# Mutating a minibinder against an actinomycete FAD-binding protein

An arginine at the end of a leucine-rich helical stretch marked this site, offering both a positive charge and a long side chain to pack against. It belonged to the target, an FAD-binding domain-containing protein from Actinomycetes. All structures and binding effects described here were computed, not measured.

Target sequence: MTATLVVGAGIAGCAVARVLRRRGLDVTIVERRLEPPRSGTALNLPGNAVRALRSLGIDAGPHLSAFPIRRREYRSATDRLLFSVDEAGFWSGVAESWCVSHAELGAELARGLDVRFGTRVLGIDDGAGDGPSTVTFEDGTRRSYDLVVGADGIRSVVRGIVSPAVPAPSVMTPGSWRLVTADPGVEHWTAWTGRRGTFLLIPMGGGRAYGYASTSRGEPVDTDPEWLRRTFGGFPRPVRETVGAVLAGDGRLHHAPVEELRTDRWHRGGVVVVGDAAHATGPVWAQGAAMALEDAVVLGETMALPGTTAEKLDRWERRRRPRVEHVQAATDRMSRIAALPDRLLRLTTPLAGPRSYRAAYRPLRATP

Starting binder sequence: DDELFRRLRDAFRDEMGDDFDDDFEDFLRDAVRAILRFLRDSDDDDEDAARRFKRQFEDRFRRFRDHPIYKFIMDVFF

Here is the predicted structure of the unmutated complex.
């Protein structure tokens, strides 16, 4: 039985632990936080993400309320419809897209796992890639593992072993705002884009909506939440009401930079990184959680094959890298497009938008 | 067809000023017409047709490939 350590108990870590336990591996999962996060945010899960969840044995139900995303509307800051997408039709044969609570999904993925909270990895000695790795924990204990999976996010300690020339994550924008608040009456996934920013609202059901806000052209997003009022005060009623509600203290509001990570290696010996630890990407295609979940699904498949651990991880990286690189390339193109003059974008988006959506998502309809 | 071209022409003229000459206007007109014809005549799902059109577009308009209008078109439509 392969002694396995999973570092981090977010979406990626719990998904990996779940799939590897099912394959008969001896899995220990650790988390540096003292208790599960009580995040008030939500996730947009396109059809490929939901397919990955279902292959992990997770579906909508009493413990995971999932709001279907059947249609996307892309609108100007003056509420003119630029184009729409039949999301339900596009993902037909794959899975329905969802908006879900981050906390509910995390809890559902962690169900049945013995997560060791308050446990922080300080270092890993992989024996130059030969044989087991020795892990040192913050309390001074040391243990050996045949497989170490870094699911410890964009600030991964585990990545330091895999890519010792530690590249800093690339900052796409210094900030973004995420929020969950009372639904202002939106029926569909709706993005409004203006000169200074983009505001996304997604209904969650139960009278709640998830929002995401950032700049259109890479300008700094202020850590002062009054930036939302200054940037979106002239936007349509649903946006203004949402901004007013969160600034009055209704709901949850979270600021974070948008960062991405590209490295030339995701594994060395028996040490591998997954999810944001390997390939954090910007949110424009809502593929961060999707890529993390698919990483886990494929890792379960490759770890069931014959060979050394290093050979299995090499197969895993060769399989995953092209798909992740596709998402990163599609994100790069949207960053370049977002930098173009607003008037040119408004004139061309109704024609180009549907094709951009299909180009980004169509390869993801295929099984990972 | 001609309406999208005229609006794009006016927007580019505002952005570029005197650098927007008749040669670039003719290029923009021809490029917009080619793109609109392709979009009208092809299914959104036909990846082979899209790759062929991209190659044909690149070959046809090669002398403009370093120009901002060409780069805009490639980023937005391809």
């Amino acid at each position: 039985m392969t002694a396995t350590l999973v570092v981090g108990a977010g979406i990626a870590g719990c998904a990996v632990a779940r799939v590897l336990r099912r394959r008969g591996l001896d899995v220990t999962i650790v988390e540096r936080r003292l208790e599960p996060p009580r995040s008030g945010t939500a996730l947009n899960l396109p059809g490929n993400a939901v397919r990955a969840l279902r292959s992990l044995g997770i579906d909508a139900g009493p413990h995971l309320s999932a709001f279907p995303i059947r249609r996307r509307e892309y609108r100007s800051a003056t509420d003119r419809l630029l184009f729409s997408v039949d999301e339900a039709g596009f993902w037909s044969g794959v899975a329905e897209s969802w908006c879900v609570s981050h906390a509910e999904l995390g809890a559902e993925l962690a169900r049945g796992l013995d997560v060791r909270f308050g446990t922080r990895v300080l270092g890993i000695d992989d024996g130059a890639g030969d044989g087991p790795s020795t892990v040192t924990f913050e309390d001074g204990t040391r243990r050996s593992y045949d497989l170490v999976v870094g699911a410890d996010g964009i600030r991964s300690v585990v990545r330091g072993i895999v890519s010792p020339a530690v590249p800093a994550p690339s900052v796409m924008t210094p900030g973004s705002w995420r929020l969950v608040t009372a639904d202002p009456g939106v029926e569909h996934w709706t993005a409004w884009t203006g000169r200074r920013g983009t505001f996304l609202l997604i209904p969650m059901g139960g009278g709640r909506a998830y929002g995401y806000a950032s700049t259109s052209r890479g300008e700094p997003v202020d850590t002062d939440p009054e930036w939302l009022r200054r940037t979106f005060g002239g936007f349509p009623r649903p946006v203004r009401e949402t901004v007013g509600a969160v600034l009055a203290g209704d709901g949850r509001l979270h600021h974070a930079p948008v960062e991405e990570l590209r490295t030339d290696r995701w594994h060395r010996g028996g040490v591998v990184v997954v999810g944001d630890a390997a390939h954090a990407t910007g949110p424009v295609w809502a593929q961060g959680a999707a890529m993390a979940l698919e990483d886990a699904v494929v890792l379960g498949e490759t770890m069931a094959l014959p060979g050394t651990t290093a050979e299995k991880l090499d197969r895993w990286e060769r399989r995953r890298r092209p798909r992740v690189e596709h998402v990163q390339a599609a994100t790069d193109r949207m960053s370049r497009i977002a930098a173009l003059p607003d008037r040119l974008l408004r004139l061309t988006t109704p024609l180009a938008g549907p094709r951009s959506y299909r180009a980004a998502y169509r390869p993801l309809r295929a099984t990972p | 067809d001609d309406e999208l071209f005229r609006r794009l022409r006016d927007a580019f003229r505002d952005e570029m000023g005197d650098d927007f000459d008749d040669d670039f206007e003719d290029f923009l007109r021809d490029a917009v017409r080619a793109i609109l014809r392709f979009l009208r005549d092809s299914d959104d799902d036909d990846e082979d047709a899209a790759r062929r059109f991209k190659r044909q577009f690149e070959d046809r308009f090669r002398r403009f490939r370093d120009h901002p209008i060409y780069k805009f078109i490639m980023d937005v439509f391809f």

That arginine, R355, bordered a nonpolar patch formed by target L340, L344, L347 and L351, together with T348. The 78-residue binder covered the patch with helices 1, 2 and 4, while its aspartates met arginines around the rim. Every mutation below is in the binder, and residues numbered above 78 belong to the target.

## 1. D75L

Binder D75, on helix 4, formed a salt bridge with target R336. Predicted binding after D75L was much stronger, and this mutant replaced the starting design as the reference, the design on which further mutations were made.

L75 lay against R336, I337 and L340, and its backbone hydrogen-bonded to R333. The added nonpolar contact, the backbone bond or both probably outweighed the lost salt bridge.

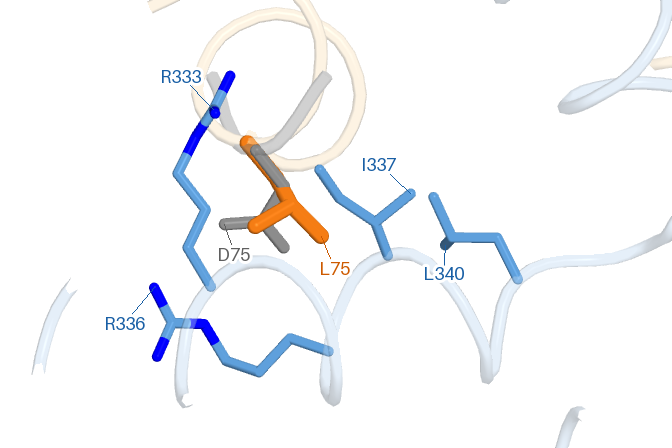
D75L beside target R333, R336, I337 and L340, with the old side chain in gray, the new one in orange and target residues in blue. Dashes in these pictures mark polar contacts in a single prediction; some don't hold up in repeat predictions, and the text doesn't count them.

## 2. D23E+D59R+F72H

Binder D23 (helix 2) and D59 (helix 3) had no lasting contact with the target, whereas F72 (helix 4) rested on L340, L344 and T348. The mutant showed greatly reduced binding in the prediction and was dropped.

E23 and R59 stayed clear of the interface. H72 still met L340 and L344 and now hydrogen-bonded to T348, while binder V76 shifted from T348 to A352. A polar ring on the nonpolar patch was the likeliest cost, though F72H was not tested alone.

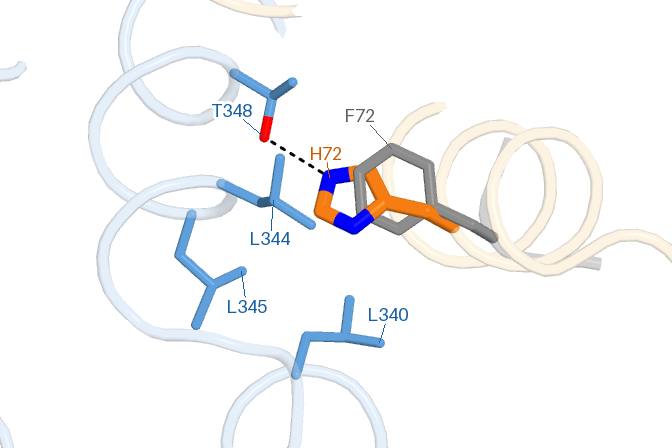
F72H with target L340, L344, L345 and T348.

## 3. E25R+L39Y+D44A

On binder helix 2, E25 was off the interface and L39 touched target L351 and R355. D44, in the following loop, leaned on R358. The model suggested that these mutations left affinity higher than before, and the mutant became the reference.

Y39 kept the leucine's partners and added a backbone hydrogen bond to R355. A44 also settled against R355, and R25 found no steady partner. A closer fit around R355 may explain the gain, but no single mutation can be credited.

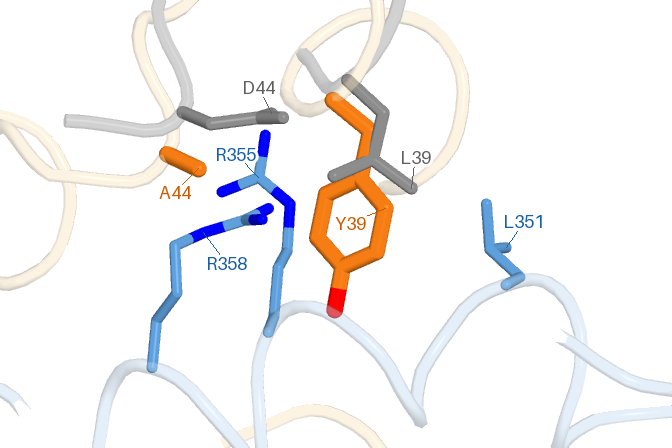
L39Y+D44A with target L351, R355 and R358.

## 4. L36M+F38W+F77K

On binder helix 2, L36 contacted target L351 and F38 grazed R355. F77, on helix 4, covered T348, L351 and A352. Computed binding after these mutations was much weaker, so the reference stood.

M36 and W38 behaved like their predecessors, but K77 left the patch and sat near the like charge of R333. The pose shifted: binder P68 and K71 gained contacts, while D14 lost its salt bridge to R343. Trading an aromatic ring for a positive charge among arginines probably did most of the harm.

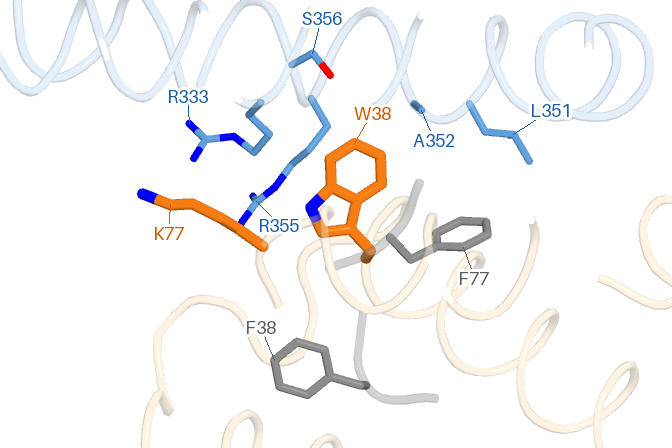
F77K and F38W with target R333, L351, A352 and R355, the old binder laid onto the new pose.

## 5. F24D+E47V+A50N

Binder F24 (helix 2) and A50 (helix 3) had no stable target partner, and E47 (helix 3) only brushed R362. This mutant showed improved predicted binding and was carried forward as the reference.

N50 hydrogen-bonded to R355, while D24 remained off the interface and V47 still only skimmed R362. An amide oxygen is a good acceptor for arginine, so N50 plausibly helped, although indirect effects of the other mutations could not be excluded.

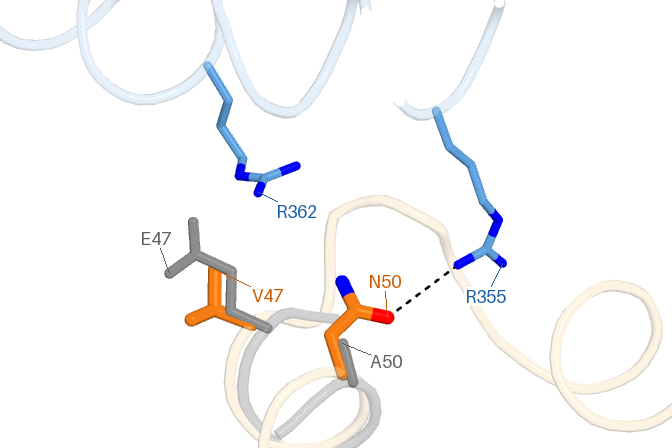
E47V+A50N with target R355 and R362.

## 6. D45W+F72E+L75E

Binder loop residue D45 formed salt bridges with target R358 and R362. F72 sat on L340, L344 and T348, and L75 on R336, I337 and L340. Modelled affinity ended far lower than before, and the mutant was set aside.

W45 lay along both arginines, with a backbone bond to R362 but no salt bridges. E72 lost T348, and E75 exchanged I337 and L340 for a salt bridge with R336. The backbone bonds from binder Y39 and S42 to R355 also vanished. Lost charge pairing in the loop and a carboxylate against leucines were both plausible causes.

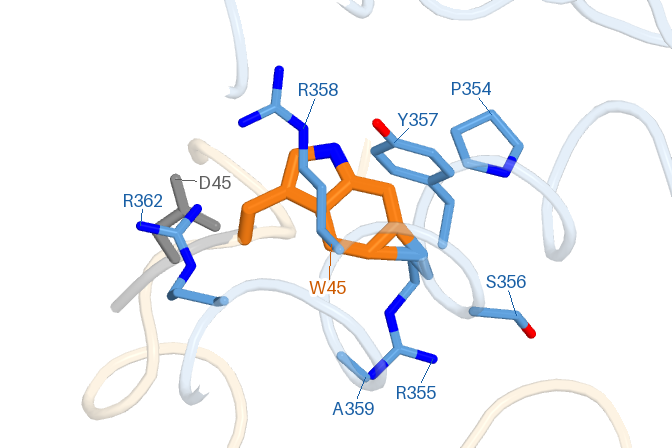
D45W with target R355, R358, R362 and their neighbors.

## 7. D43E+A44W+L75D

In the binder loop, D43 lightly touched target R355 and A44 fitted against it. L75 contacted R333, R336, I337 and L340. Binding after these mutations was predicted to be much weaker, and none was kept.

E43 stayed marginal, and W44 reached target F90, R358 and R362. Binder Y39 and S42 lost hydrogen bonds to R355, and D45 lost its salt bridge to R358. D75 paired with R336 and kept the backbone bond to R333, but left I337 and L340. The bulky tryptophan may have disturbed the loop, and reversing D75L probably contributed too.

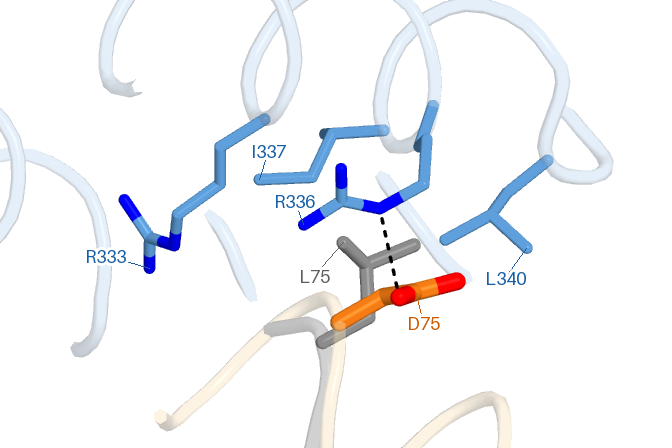
L75D with target R333, R336, I337 and L340.

## 8. L75E

Binder L75 lay across target R336, I337 and L340, its backbone bonded to R333. The L75E mutant showed essentially unchanged computed binding, and the reference kept leucine.

E75 gave up I337 and L340 but held the backbone bond, and it both packed against R336 and paired with its charge. A nonpolar side chain therefore seemed dispensable here, perhaps because glutamate reaches R336 more comfortably than aspartate. The result also pointed to D45W, F72E or both as the trouble in mutant 6.

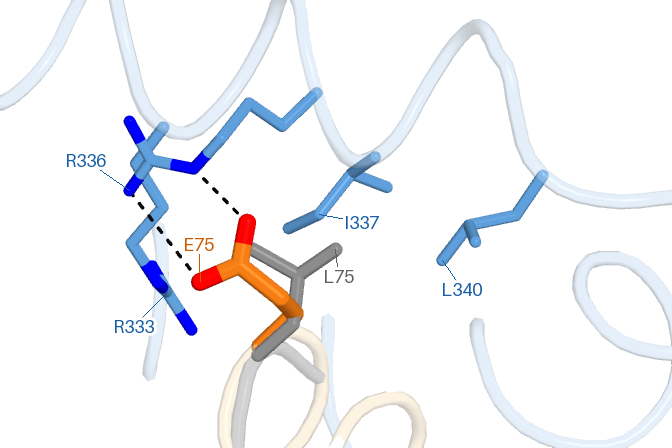
L75E with target R333, R336, I337 and L340.

## 9. R7Y

Binder R7, on helix 1, rested against target L347. The model suggested that R7Y left affinity far lower than before, so arginine stayed.

Y7 touched R343 and L347 and hydrogen-bonded to the R343 backbone. However, binder L8 lost L347, V76 lost T348, and Y39 lost its backbone bond to R355. Accommodating the rigid ring may have tilted the binder, buying local contact at the expense of the wider interface.

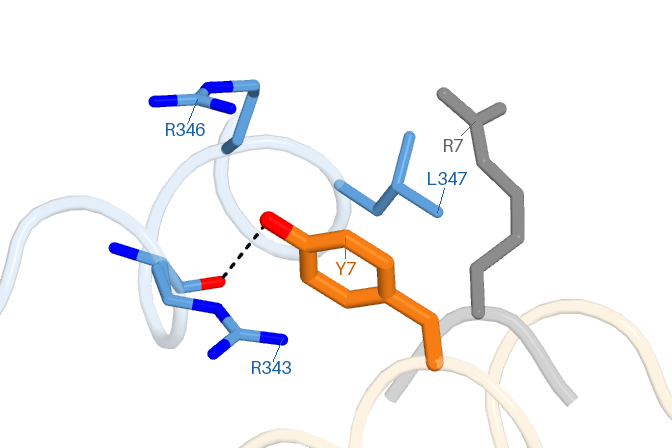
R7Y with target R343, R346 and L347.

## 10. L4I+L8D+F77L

On binder helix 1, L4 met target L347, and L8 met L347 and T348. F77 covered T348, L351 and A352. Expected binding after these mutations was much weaker, and the reference was retained.

The mutant could not be placed reliably on the target, so its contacts offered no explanation. On chemical grounds, burying a charge at position 8 was the main suspect.

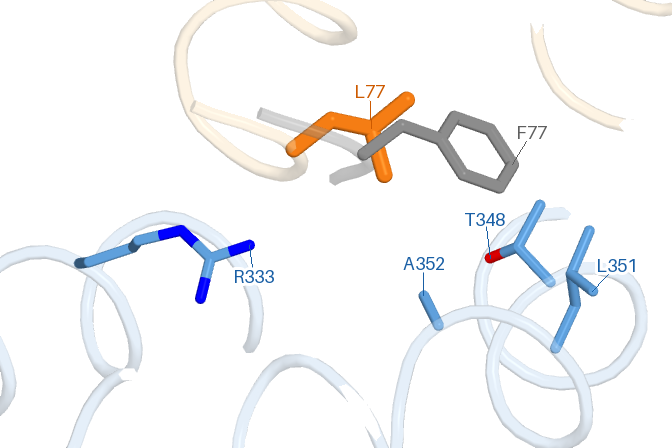
F77L with target R333, T348, L351 and A352, the mutant laid onto the earlier design's pose.

## 11. S42V+V47P+F77M

Binder S42, in the loop, hydrogen-bonded to target R355 through its backbone and side chain. V47 grazed R362, and F77 lay on T348, L351 and A352. The mutant showed reduced predicted binding and was not kept.

V42 lost the hydrogen bonds, P47 made no steady contact, M77 missed A352, and binder V76 slipped off T348. A looser hold on R355 and thinner packing by helix 4 could each have mattered, as could proline's restriction of the helix 3 backbone.

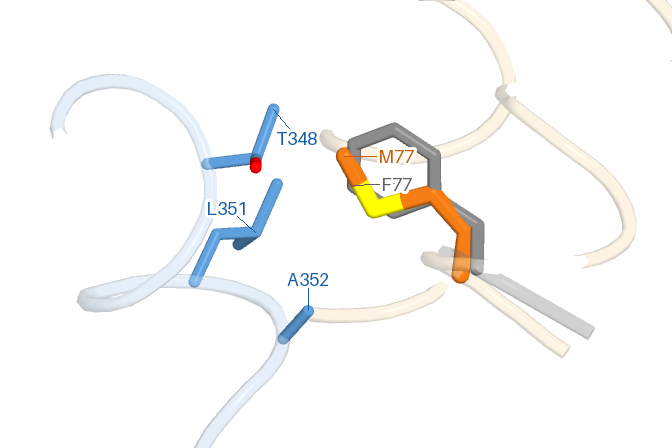
F77M with target T348, L351 and A352.

## 12. L75I+V76I+F78E

Binder L75 packed against target R336, I337 and L340, and V76 against T348. Both backbones bonded to R333, which the terminal F78 scarcely reached. Modelled affinity fell far below that of the reference, which remained in place.

I75 kept the packing but lost its backbone bond, I76 added I337 and L340, and E78 formed salt bridges with R333 and R336. Farther away, binder L4 lost L347 and Y39 lost its bond to R355. The β-branched isoleucines or the pull of the new charge may have reseated helix 4 unfavorably.

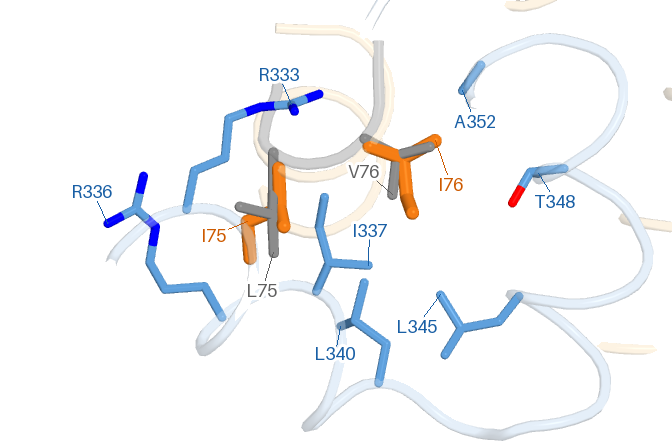
L75I+V76I with target R333, R336, I337, L340 and T348.

## 13. D45H+F77N+F78W

Binder D45 paired with target R358 and R362, F77 covered T348, L351 and A352, and F78 brushed R333. Predicted binding after these mutations was much weaker, and the mutant was discarded.

H45 touched R358 without a salt bridge, N77 and W78 only skimmed R333, and binder Y39, S42 and A44 lost interactions with R355. Removing both the loop's charge pairing and the ring at position 77 probably explained the drop.

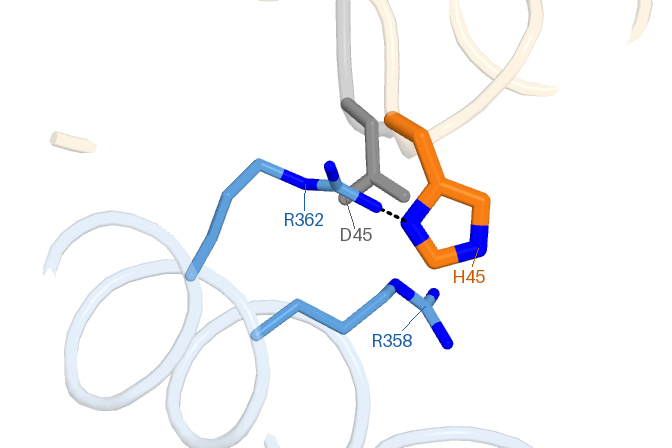
D45H with target R358 and R362.

## The final design

The best design was mutant 5, carrying F24D+E25R+L39Y+D44A+E47V+A50N+D75L. It was predicted to bind far better than the start, with a confidently modelled interface.

Final binder sequence: DDELFRRLRDAFRDEMGDDFDDDDRDFLRDAVRAILRFYRDSDADDVDANRRFKRQFEDRFRRFRDHPIYKFIMLVFF

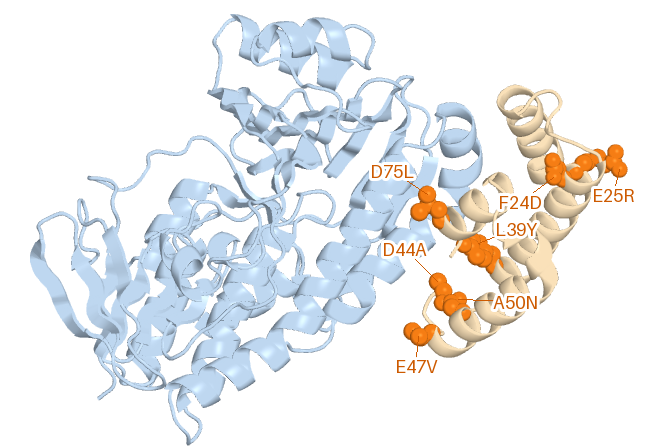
The final complex, with the target in pale blue, the binder in pale orange and side chains that differ from the start as orange spheres.

## What this target wants from a binder

The predictions favored nonpolar cover over the target's leucine patch, supplied by binder L4, L8, F12, L36, F72, V76 and F77. Every mutant that replaced F72 or F77 fared worse, though always alongside other mutations. At position 75, leucine and glutamate served about equally, both with a backbone bond to target R333, and leucine far outdid the starting aspartate.

At the rim, the predictions favored hydrogen bonds to target R355 from binder Y39, S42 and N50, a small residue at position 44, and an acid at 45 facing R358 and R362. They argued against polar or charged side chains at binder positions 8, 72 and 77, bulky rings at 44 and 45, and tyrosine in place of R7. New local contacts were generally not worth a loosened hold on R355.